How do you hold on to a helical surface where greasy side chains lie among charges of both signs? A binder has to cover the former without stranding the latter away from water. That is our problem with this target, a phage integrase SAM-like domain-containing protein from Bacilli.

Here is the target: MSKRPRLFAGYFLEWIETYKVGAIRDISVSKYYIAHKHLTEICPDLTIDKLDRKAYQSILNEYALTHERQTTMDFHHQIGSCVRDMYHEGLIKRDPTYKAMK

And here is our starting minibinder, 85 residues long: SKEEAREIKDMREFVQALPYVMKHGSARSLKRVEAILKRFIRRLRRSDDPDEDLIRQMEEQIENIRKAIRRKEEEEKKEKDDDDQ

The predicted pose of the binder on its target:
């Protein structure tokens, strides 16, 4: 089998290009690229098939160690938008964002 | 203005994200990022007191992005040629 498991951080970058560039203001798009930087720093090797509720919460917890609550909420909204789209498209079978940041 | 100052701060953070985008992004993705940088530079130059240091940093990144685009296009062409064989 030649297909490798897709990295979440790589998918998130492609998702930005597909759905956000041209759809929202340039400065708003830049914030998604900043989120991609942080996602890559936190979980460079996380594959989509391992992206479950525990993994998603761990990403948020790691980010929160060095960021205020509102900034962490913004990060959650940005990467969470992608993850919910992945769930709706059937790339993942459960929504990992369920009850995240309650 | 307060909103303008926030946008400049966000753009400084975006500049710090560019090495990650250049490493992981496709040539198409990088061309879009280049366009974003160019549009923001034009906005900065039209302001009353342009941040020349930020403009210079953004211009440096545009050159780095152009080099990365050429590298990515070569990689993408090679992958297609290999798949066709």
């Amino acid at each position: 089998m030649s297909k490798r498991p897709r990295l979440f951080a790589g998918y998130f970058l492609e998702w930005i290009e597909t759905y956000k560039v041209g759809a929202i203001r340039d400065i708003s798009v830049s914030k998604y690229y900043i989120a991609h930087k942080h996602l890559t720093e936190i979980c460079p090797d996380l594959t989509i098939d391992k992206l479950d509720r525990k993994a998603y919460q761990s990403i948020l917890n790691e980010y929160a160690l060095t960021h205020e609550r509102q900034t962490t909420m913004d990060f959650h909204h940005q990467i969470g938008s992608c993850v919910r789209d992945m769930y709706h498209e059937g790339l993942i079978k459960r929504d990992p964002t369920y009850k995240a940041m309650k | 203005s307060k909103e303008e100052a926030r946008e400049i701060k966000d753009m400084r953070e975006f500049v710090q994200a560019l090495p990650y985008v250049m490493k992981h992004g496709s040539a198409r993705s990088l061309k879009r990022v280049e366009a974003i940088l160019k549009r923001f530079i034009r906005r900065l130059r039209r302001s009353d007191d342009p941040d020349e240091d930020l403009i210079r940093q953004m211009e440096e990144q545009i050159e780095n992005i152009r080099k990365a685009i050429r590298r990515k296009e070569e990689e993408e062409k090679k992958e297609k040629d290999d798949d066709d064989q």

Every structure and outcome here comes from computation, and none from experiment. The binder meets the target with its first two helices, and we compare each trial with the baseline, the best design so far.

## Trial 1: V21I and R32E

In binder helix 1, Val21 rests on target Tyr33. In helix 2, Arg32 touches target Val21 and holds target Glu17 by a salt bridge and a backbone hydrogen bond. Replacing both is predicted to stabilize the complex greatly, and this becomes our baseline.

Ile21 stays on Tyr33, perhaps filling the space better. Glu32 keeps the valine contact but sits awkwardly near the like-charged Glu17, whose salt bridge passes to binder Arg28. That handover may offset the repulsion, though we cannot credit either replacement alone.

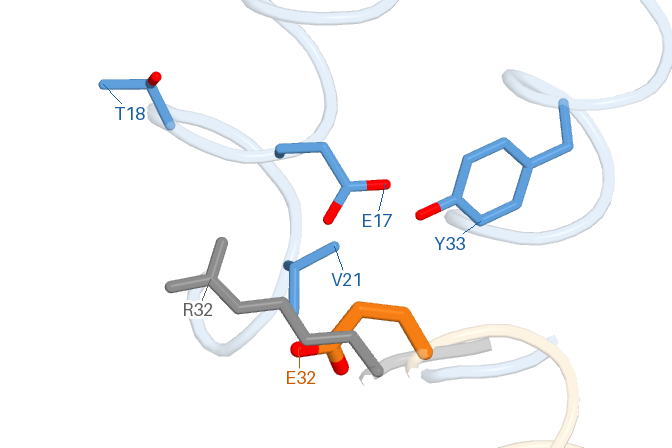
R32E is shown with target Glu17, Thr18, Val21 and Tyr33, with the old side chain gray, the new one orange and target residues blue. These views use one predicted model apiece and draw its polar contacts as dashes; the text counts only contacts that most of the models share.

## Trial 2: E13Q

Glu13, on binder helix 1, lies against target Ile34. Turning its acid into an amide leaves predicted stability about the same, so the baseline stands. Gln13 only grazes Ile34, suggesting that neither the charge nor the closer contact matters much.

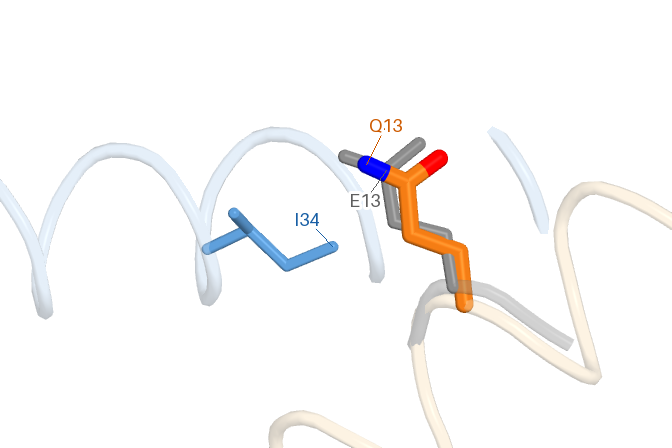
E13Q is shown beside target Ile34.

## Trial 3: F14N and R28K

Binder Phe14, in helix 1, covers target Ser30, Tyr33 and Ile34, while Arg28 pairs with target Glu17. These replacements are predicted to destabilize the complex severely, and we drop them. The binder cannot be placed reliably, so there are no new contacts to read. Since lysine preserves the charge, the lost aromatic ring is the likelier cause.

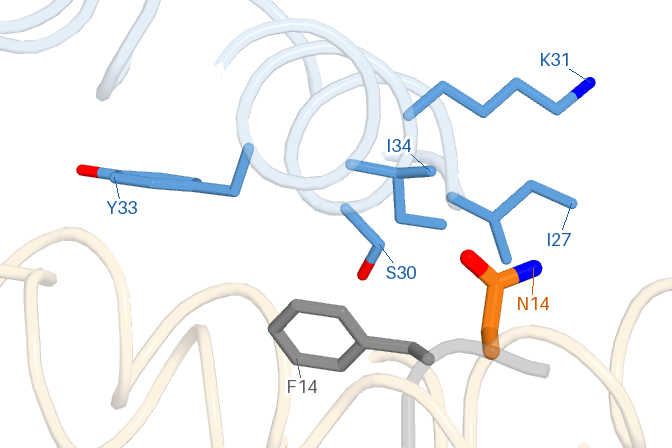
F14N appears with target Ile27, Ser30, Lys31, Tyr33 and Ile34.

## Trial 4: A17L and I36T

Ala17 in binder helix 1 touches target Lys37, and Ile36 in helix 2 meets target Asp26 and Val29. The prediction is a large destabilization, so neither replacement stays.

Leu17 lies on target Ser30 and Ile34, and Thr36 hydrogen-bonds to Asp26, but the binder shifts and its Glu7 loses a salt bridge to target Arg25. Extra bulk at 17, lost hydrophobic surface at 36, or both may be responsible.

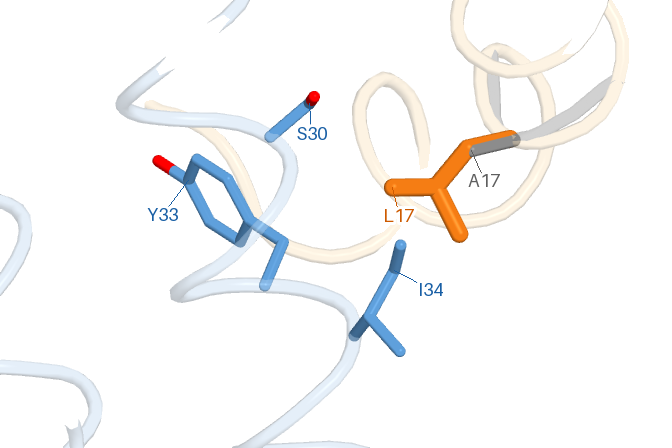
A17L is shown with target Ser30, Tyr33 and Ile34, the old binder overlaid on the new pose.

## Trial 5: E3R and E74A

Early in helix 1, binder Glu3 forms a salt bridge with target Arg25, while Glu74 in helix 3 has no lasting target contact. The modelled complex is about as stable as before, and we keep the baseline. Ala74 stays uninvolved, and Arg3 puts a positive charge near Arg25. Perhaps a side chain so near the terminus can move enough to ease the repulsion.

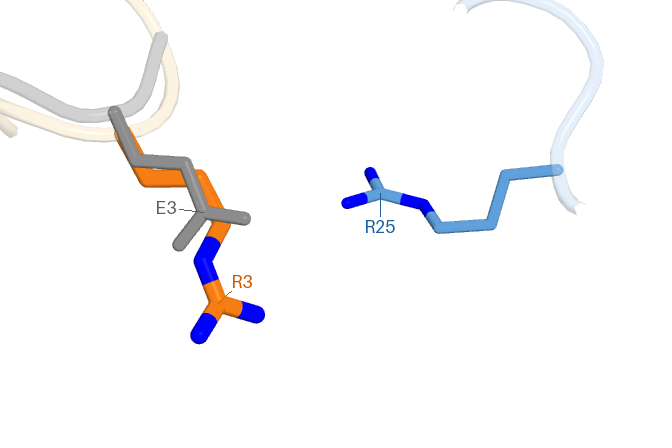
E3R is shown next to target Arg25.

## Trial 6: D10T

Binder Asp10, in helix 1, lies against target Ile27 and Lys31 and forms a salt bridge with the lysine. Threonine here is predicted to stabilize the complex, and it joins the baseline.

Thr10 touches both neighbours without the salt bridge. Farther along, binder Tyr20 gains a hydrogen bond to target Glu41, as does binder Ser29 to target Glu17. Threonine's methyl group plausibly suits isoleucine and the hydrocarbon stem of lysine better than a carboxylate does.

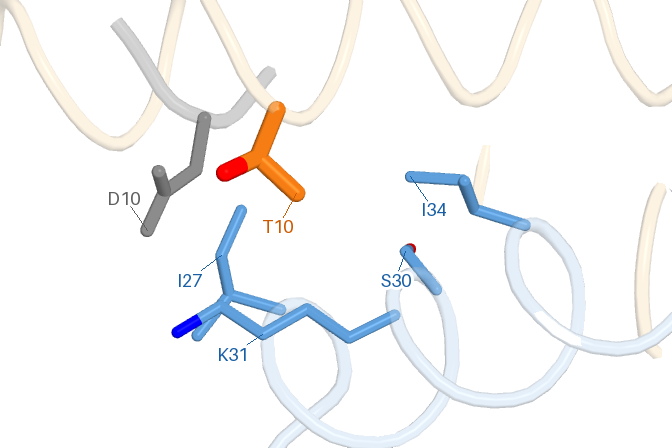
D10T appears among target Ile27, Ser30, Lys31 and Ile34.

## Trial 7: E7K and E32D

Glu7 in binder helix 1 pairs with target Arg25 and leans on Ile27, while binder Glu32 touches target Val21. Together, the replacements are predicted to destabilize the complex sharply, and we leave them behind.

Asp32 keeps its contact, but Lys7 has no salt bridge and scarcely reaches Ile27. Binder Tyr20 also lets go of target Glu41. Charge reversal near Arg25 is a reasonable suspect, although the shorter acid may contribute.

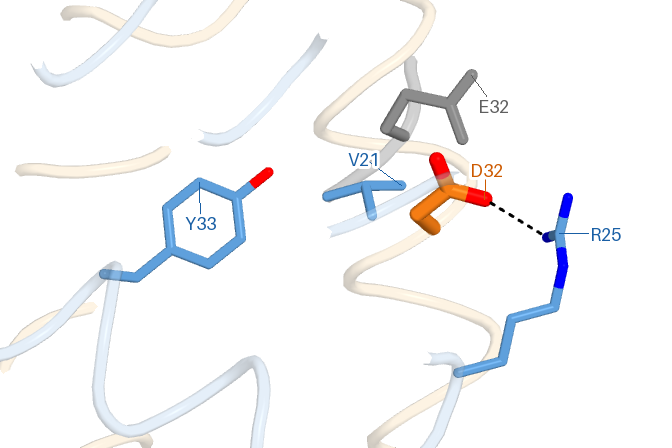
E32D is shown with target Val21, Arg25 and Tyr33.

## Trial 8: Q16N and I36V

Now two binder side chains shrink: Gln16 in helix 1, which brushes target Lys37, and Ile36, which meets target Asp26 and Val29. Predicted stability hardly moves, so the baseline holds. Asn16 still brushes Lys37, and Val36 keeps only Asp26. Binder Phe40 settles onto target Asp26, Ile27 and Ser30, possibly making up the difference.

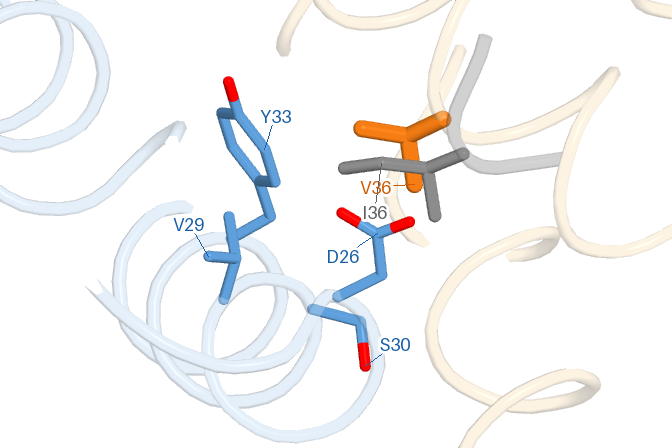
I36V appears with target Asp26, Val29, Ser30 and Tyr33.

## Trial 9: M11W and F14T

In binder helix 1, Met11 touches target Ile27, and Phe14 spans target Ser30, Tyr33 and Ile34. This pair is predicted to destabilize the complex greatly and is set aside.

Trp11 still meets Ile27, but Thr14 reaches only Ser30, with a hydrogen bond, and the binder shifts. As in trial 3, a small polar residue seems a poor substitute for the ring, though the bulky tryptophan could share the blame.

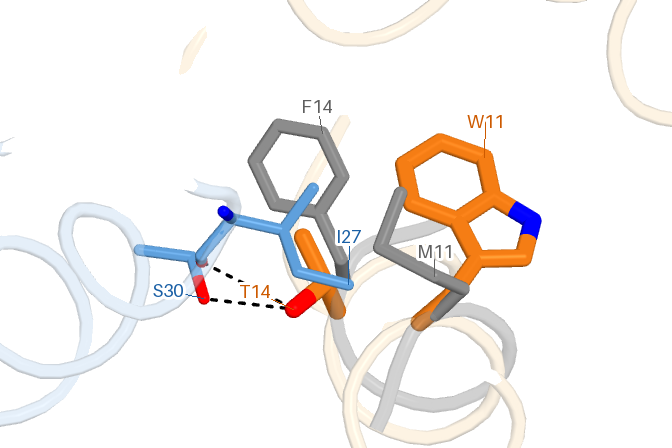
F14T and M11W are shown with target Ile27 and Ser30, the old binder overlaid on the new pose.

## Trial 10: E7M and A17Y

Recall that binder Glu7 contacts target Arg25 and Ile27, and Ala17 sits against target Lys37. We see a predicted destabilization, so the baseline stays.

Tyr17 keeps Lys37, adds target Tyr33 and hydrogen-bonds to target His36. Met7, however, retains only Ile27, while binder Phe14 loses target Ile34 and binder Tyr20 loses target Glu41. Those losses apparently outweigh what the tyrosine gains.

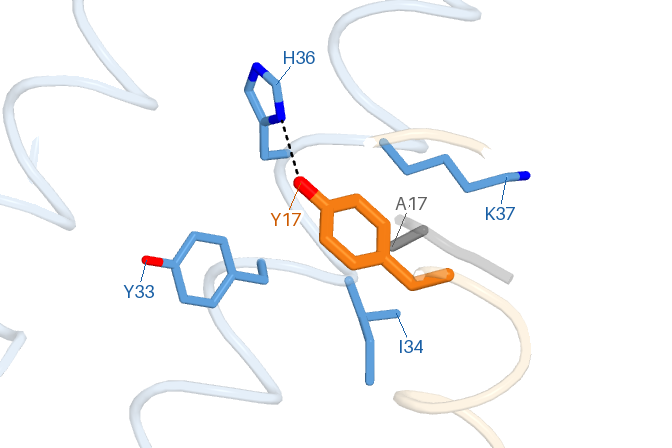
A17Y is shown among target Tyr33, Ile34, His36 and Lys37.

## Trial 11: H24Q and I36L

Late in helix 1, binder His24 skims target Leu13, His36 and Thr40, while Ile36 rests on target Asp26 and Val29. The two replacements are predicted to stabilize the complex, and both enter the baseline.

Gln24 hydrogen-bonds to target His36, Leu36 lies against target Asp26 and Tyr33, and binder Ile21 now reaches target Leu13. A flexible amide and a differently branched hydrocarbon may each fit better, but we cannot separate their effects.

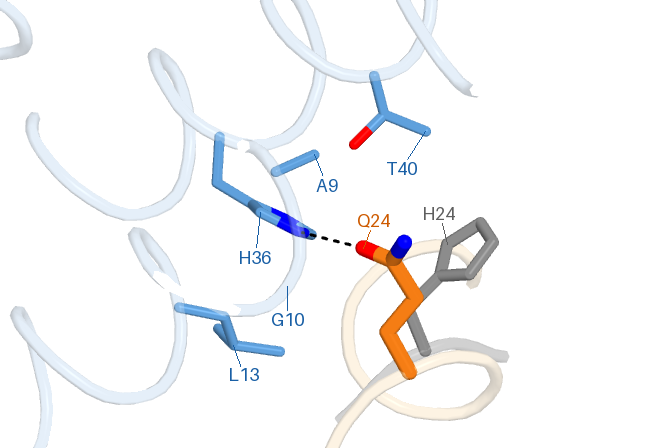
H24Q appears with target Ala9, Gly10, Leu13, His36 and Thr40.

## Trial 12: Q16R and D83E

Binder Gln16 just reaches target Lys37, and Asp83 in helix 3 has no regular partner on the target. The complex is predicted to be neither stabilized nor destabilized, and the baseline remains. Arg16 and Glu83 are no more engaged than their predecessors, which probably explains the indifference.

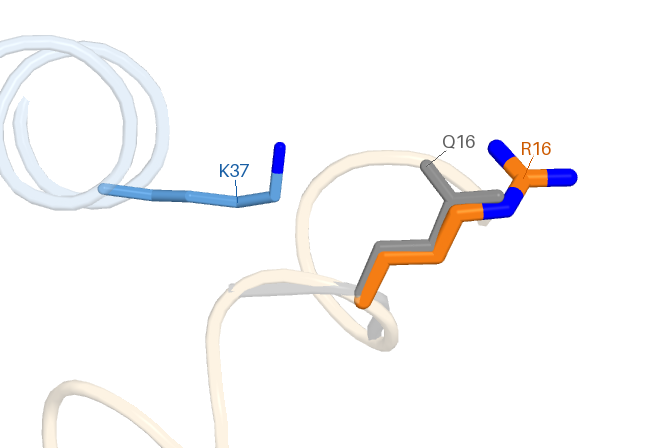
Q16R is shown beside target Lys37.

## Trial 13: E79Q

Glu79, also in binder helix 3, makes no consistent target contact. Removing its charge has little effect on predicted stability, so we do not carry it forward. Gln79 grazes target Arg4, presumably too lightly to matter.

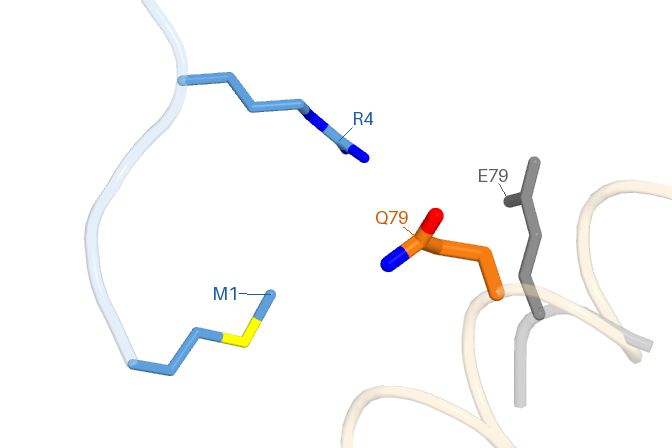
E79Q is shown near target Met1 and Arg4.

## Trial 14: Q16W and D83F

Aromatic rings now replace binder Gln16, at the fringe of target Lys37, and the unengaged Asp83. A large destabilization is predicted, and we discard both.

Trp16 lies on target Tyr33, Ile34 and Lys37, with the binder in a different pose, while Phe83 finds no steady partner. The tryptophan may compete for the surface that binder Phe14 and Ala17 normally cover.

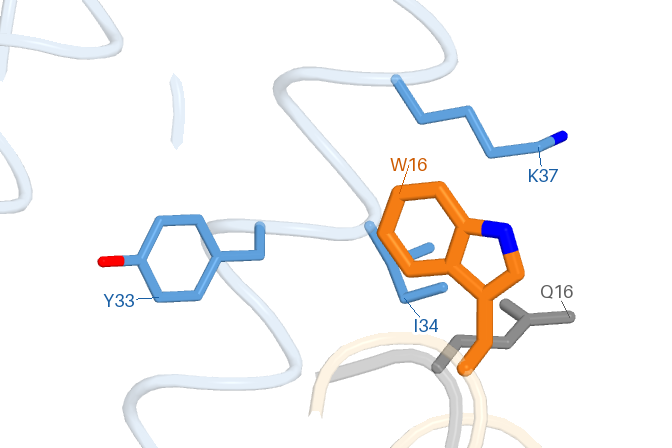
Q16W appears with target Tyr33, Ile34 and Lys37, the old binder overlaid on the new pose.

## Trial 15: E79K

We return to binder Glu79, which has no lasting target contact, and reverse its charge. Predicted stability is essentially unchanged, and we keep the baseline. Lys79 comes near the like-charged target Arg4, but water may screen such a peripheral encounter.

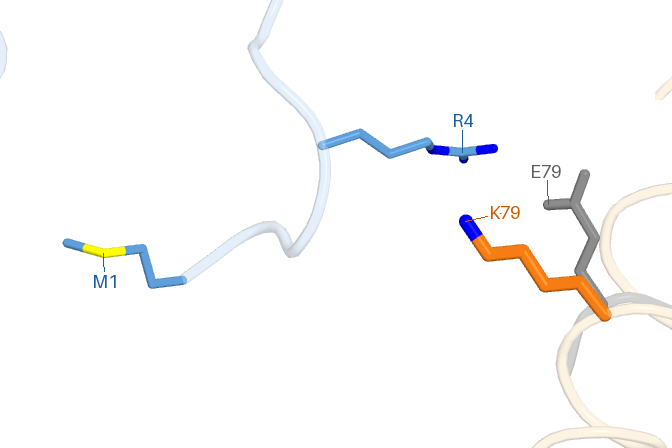
E79K is shown near target Met1 and Arg4.

## Trial 16: E7K and I21R

Binder Glu7 holds target Arg25 and Ile27, and Ile21 nestles against target Leu13 and Tyr33. Making both positive is predicted to destabilize the complex severely, so neither is kept.

The binder sits quite differently. Lys7 hydrogen-bonds to the target backbone at Ala64 and His67, while Arg21 bonds to the backbone of target Ile42 and pairs with Glu62. Likely, a reversed charge and a charge on a hydrophobic patch together make the original site unattractive.

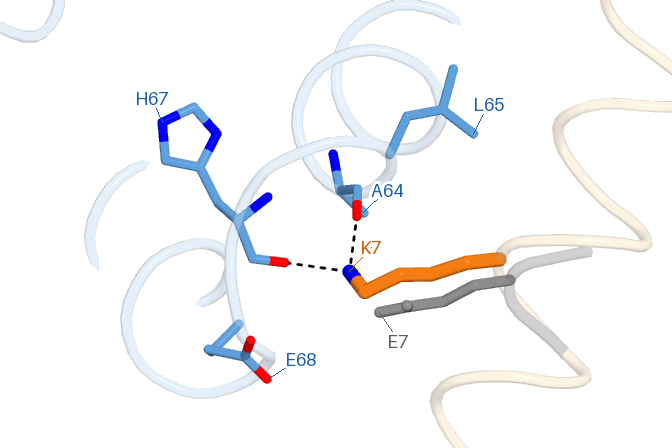
E7K is shown with target Ala64, Leu65, His67 and Glu68, the old binder overlaid on the new pose.

## What this target wants

The best design carries D10T, V21I, H24Q, R32E and I36L. Its interface is confidently modelled, and the complex is predicted to be far more stable than at the start.

Here is its sequence: SKEEAREIKTMREFVQALPYIMKQGSARSLKEVEALLKRFIRRLRRSDDPDEDLIRQMEEQIENIRKAIRRKEEEEKKEKDDDDQ

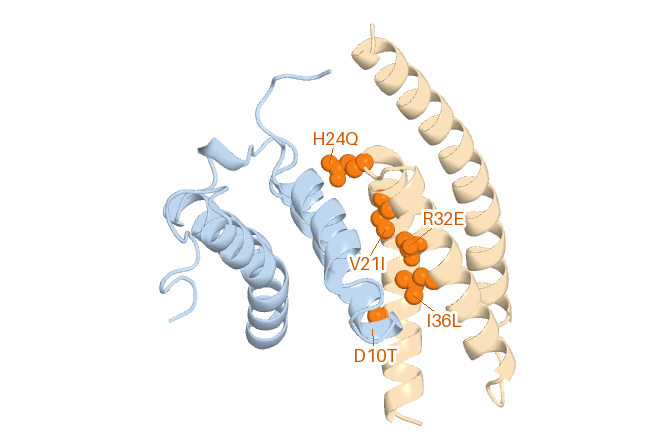
The final complex is shown with the target pale blue, the binder pale orange and side chains that differ from the start as orange spheres.

So what do the predictions favor? At the centre, they favor hydrophobic binder residues around target Tyr33: an aromatic ring at 14 and aliphatic side chains at 21, 33 and 36. Beside these, they favor a small residue at 17 and threonine over aspartate at 10, the only gain traced to a single replacement.

Around that centre, the favored design supplies polar partners: binder Glu7 for target Arg25, Tyr20 for Glu41, Gln24 for His36, Arg28 and Ser29 for Glu17, and Arg39 for Asp26. Binder positions 3, 13, 74 and 79 appear tolerant of the replacements tried.

With the caution that these replacements came in pairs, the predictions argue against losing the acid at 7, small polar residues at 14 or 36, tryptophan at 16, bulk at 17 and a positive charge at 21. A new contact seems worth having only if the rest of the interface stays seated.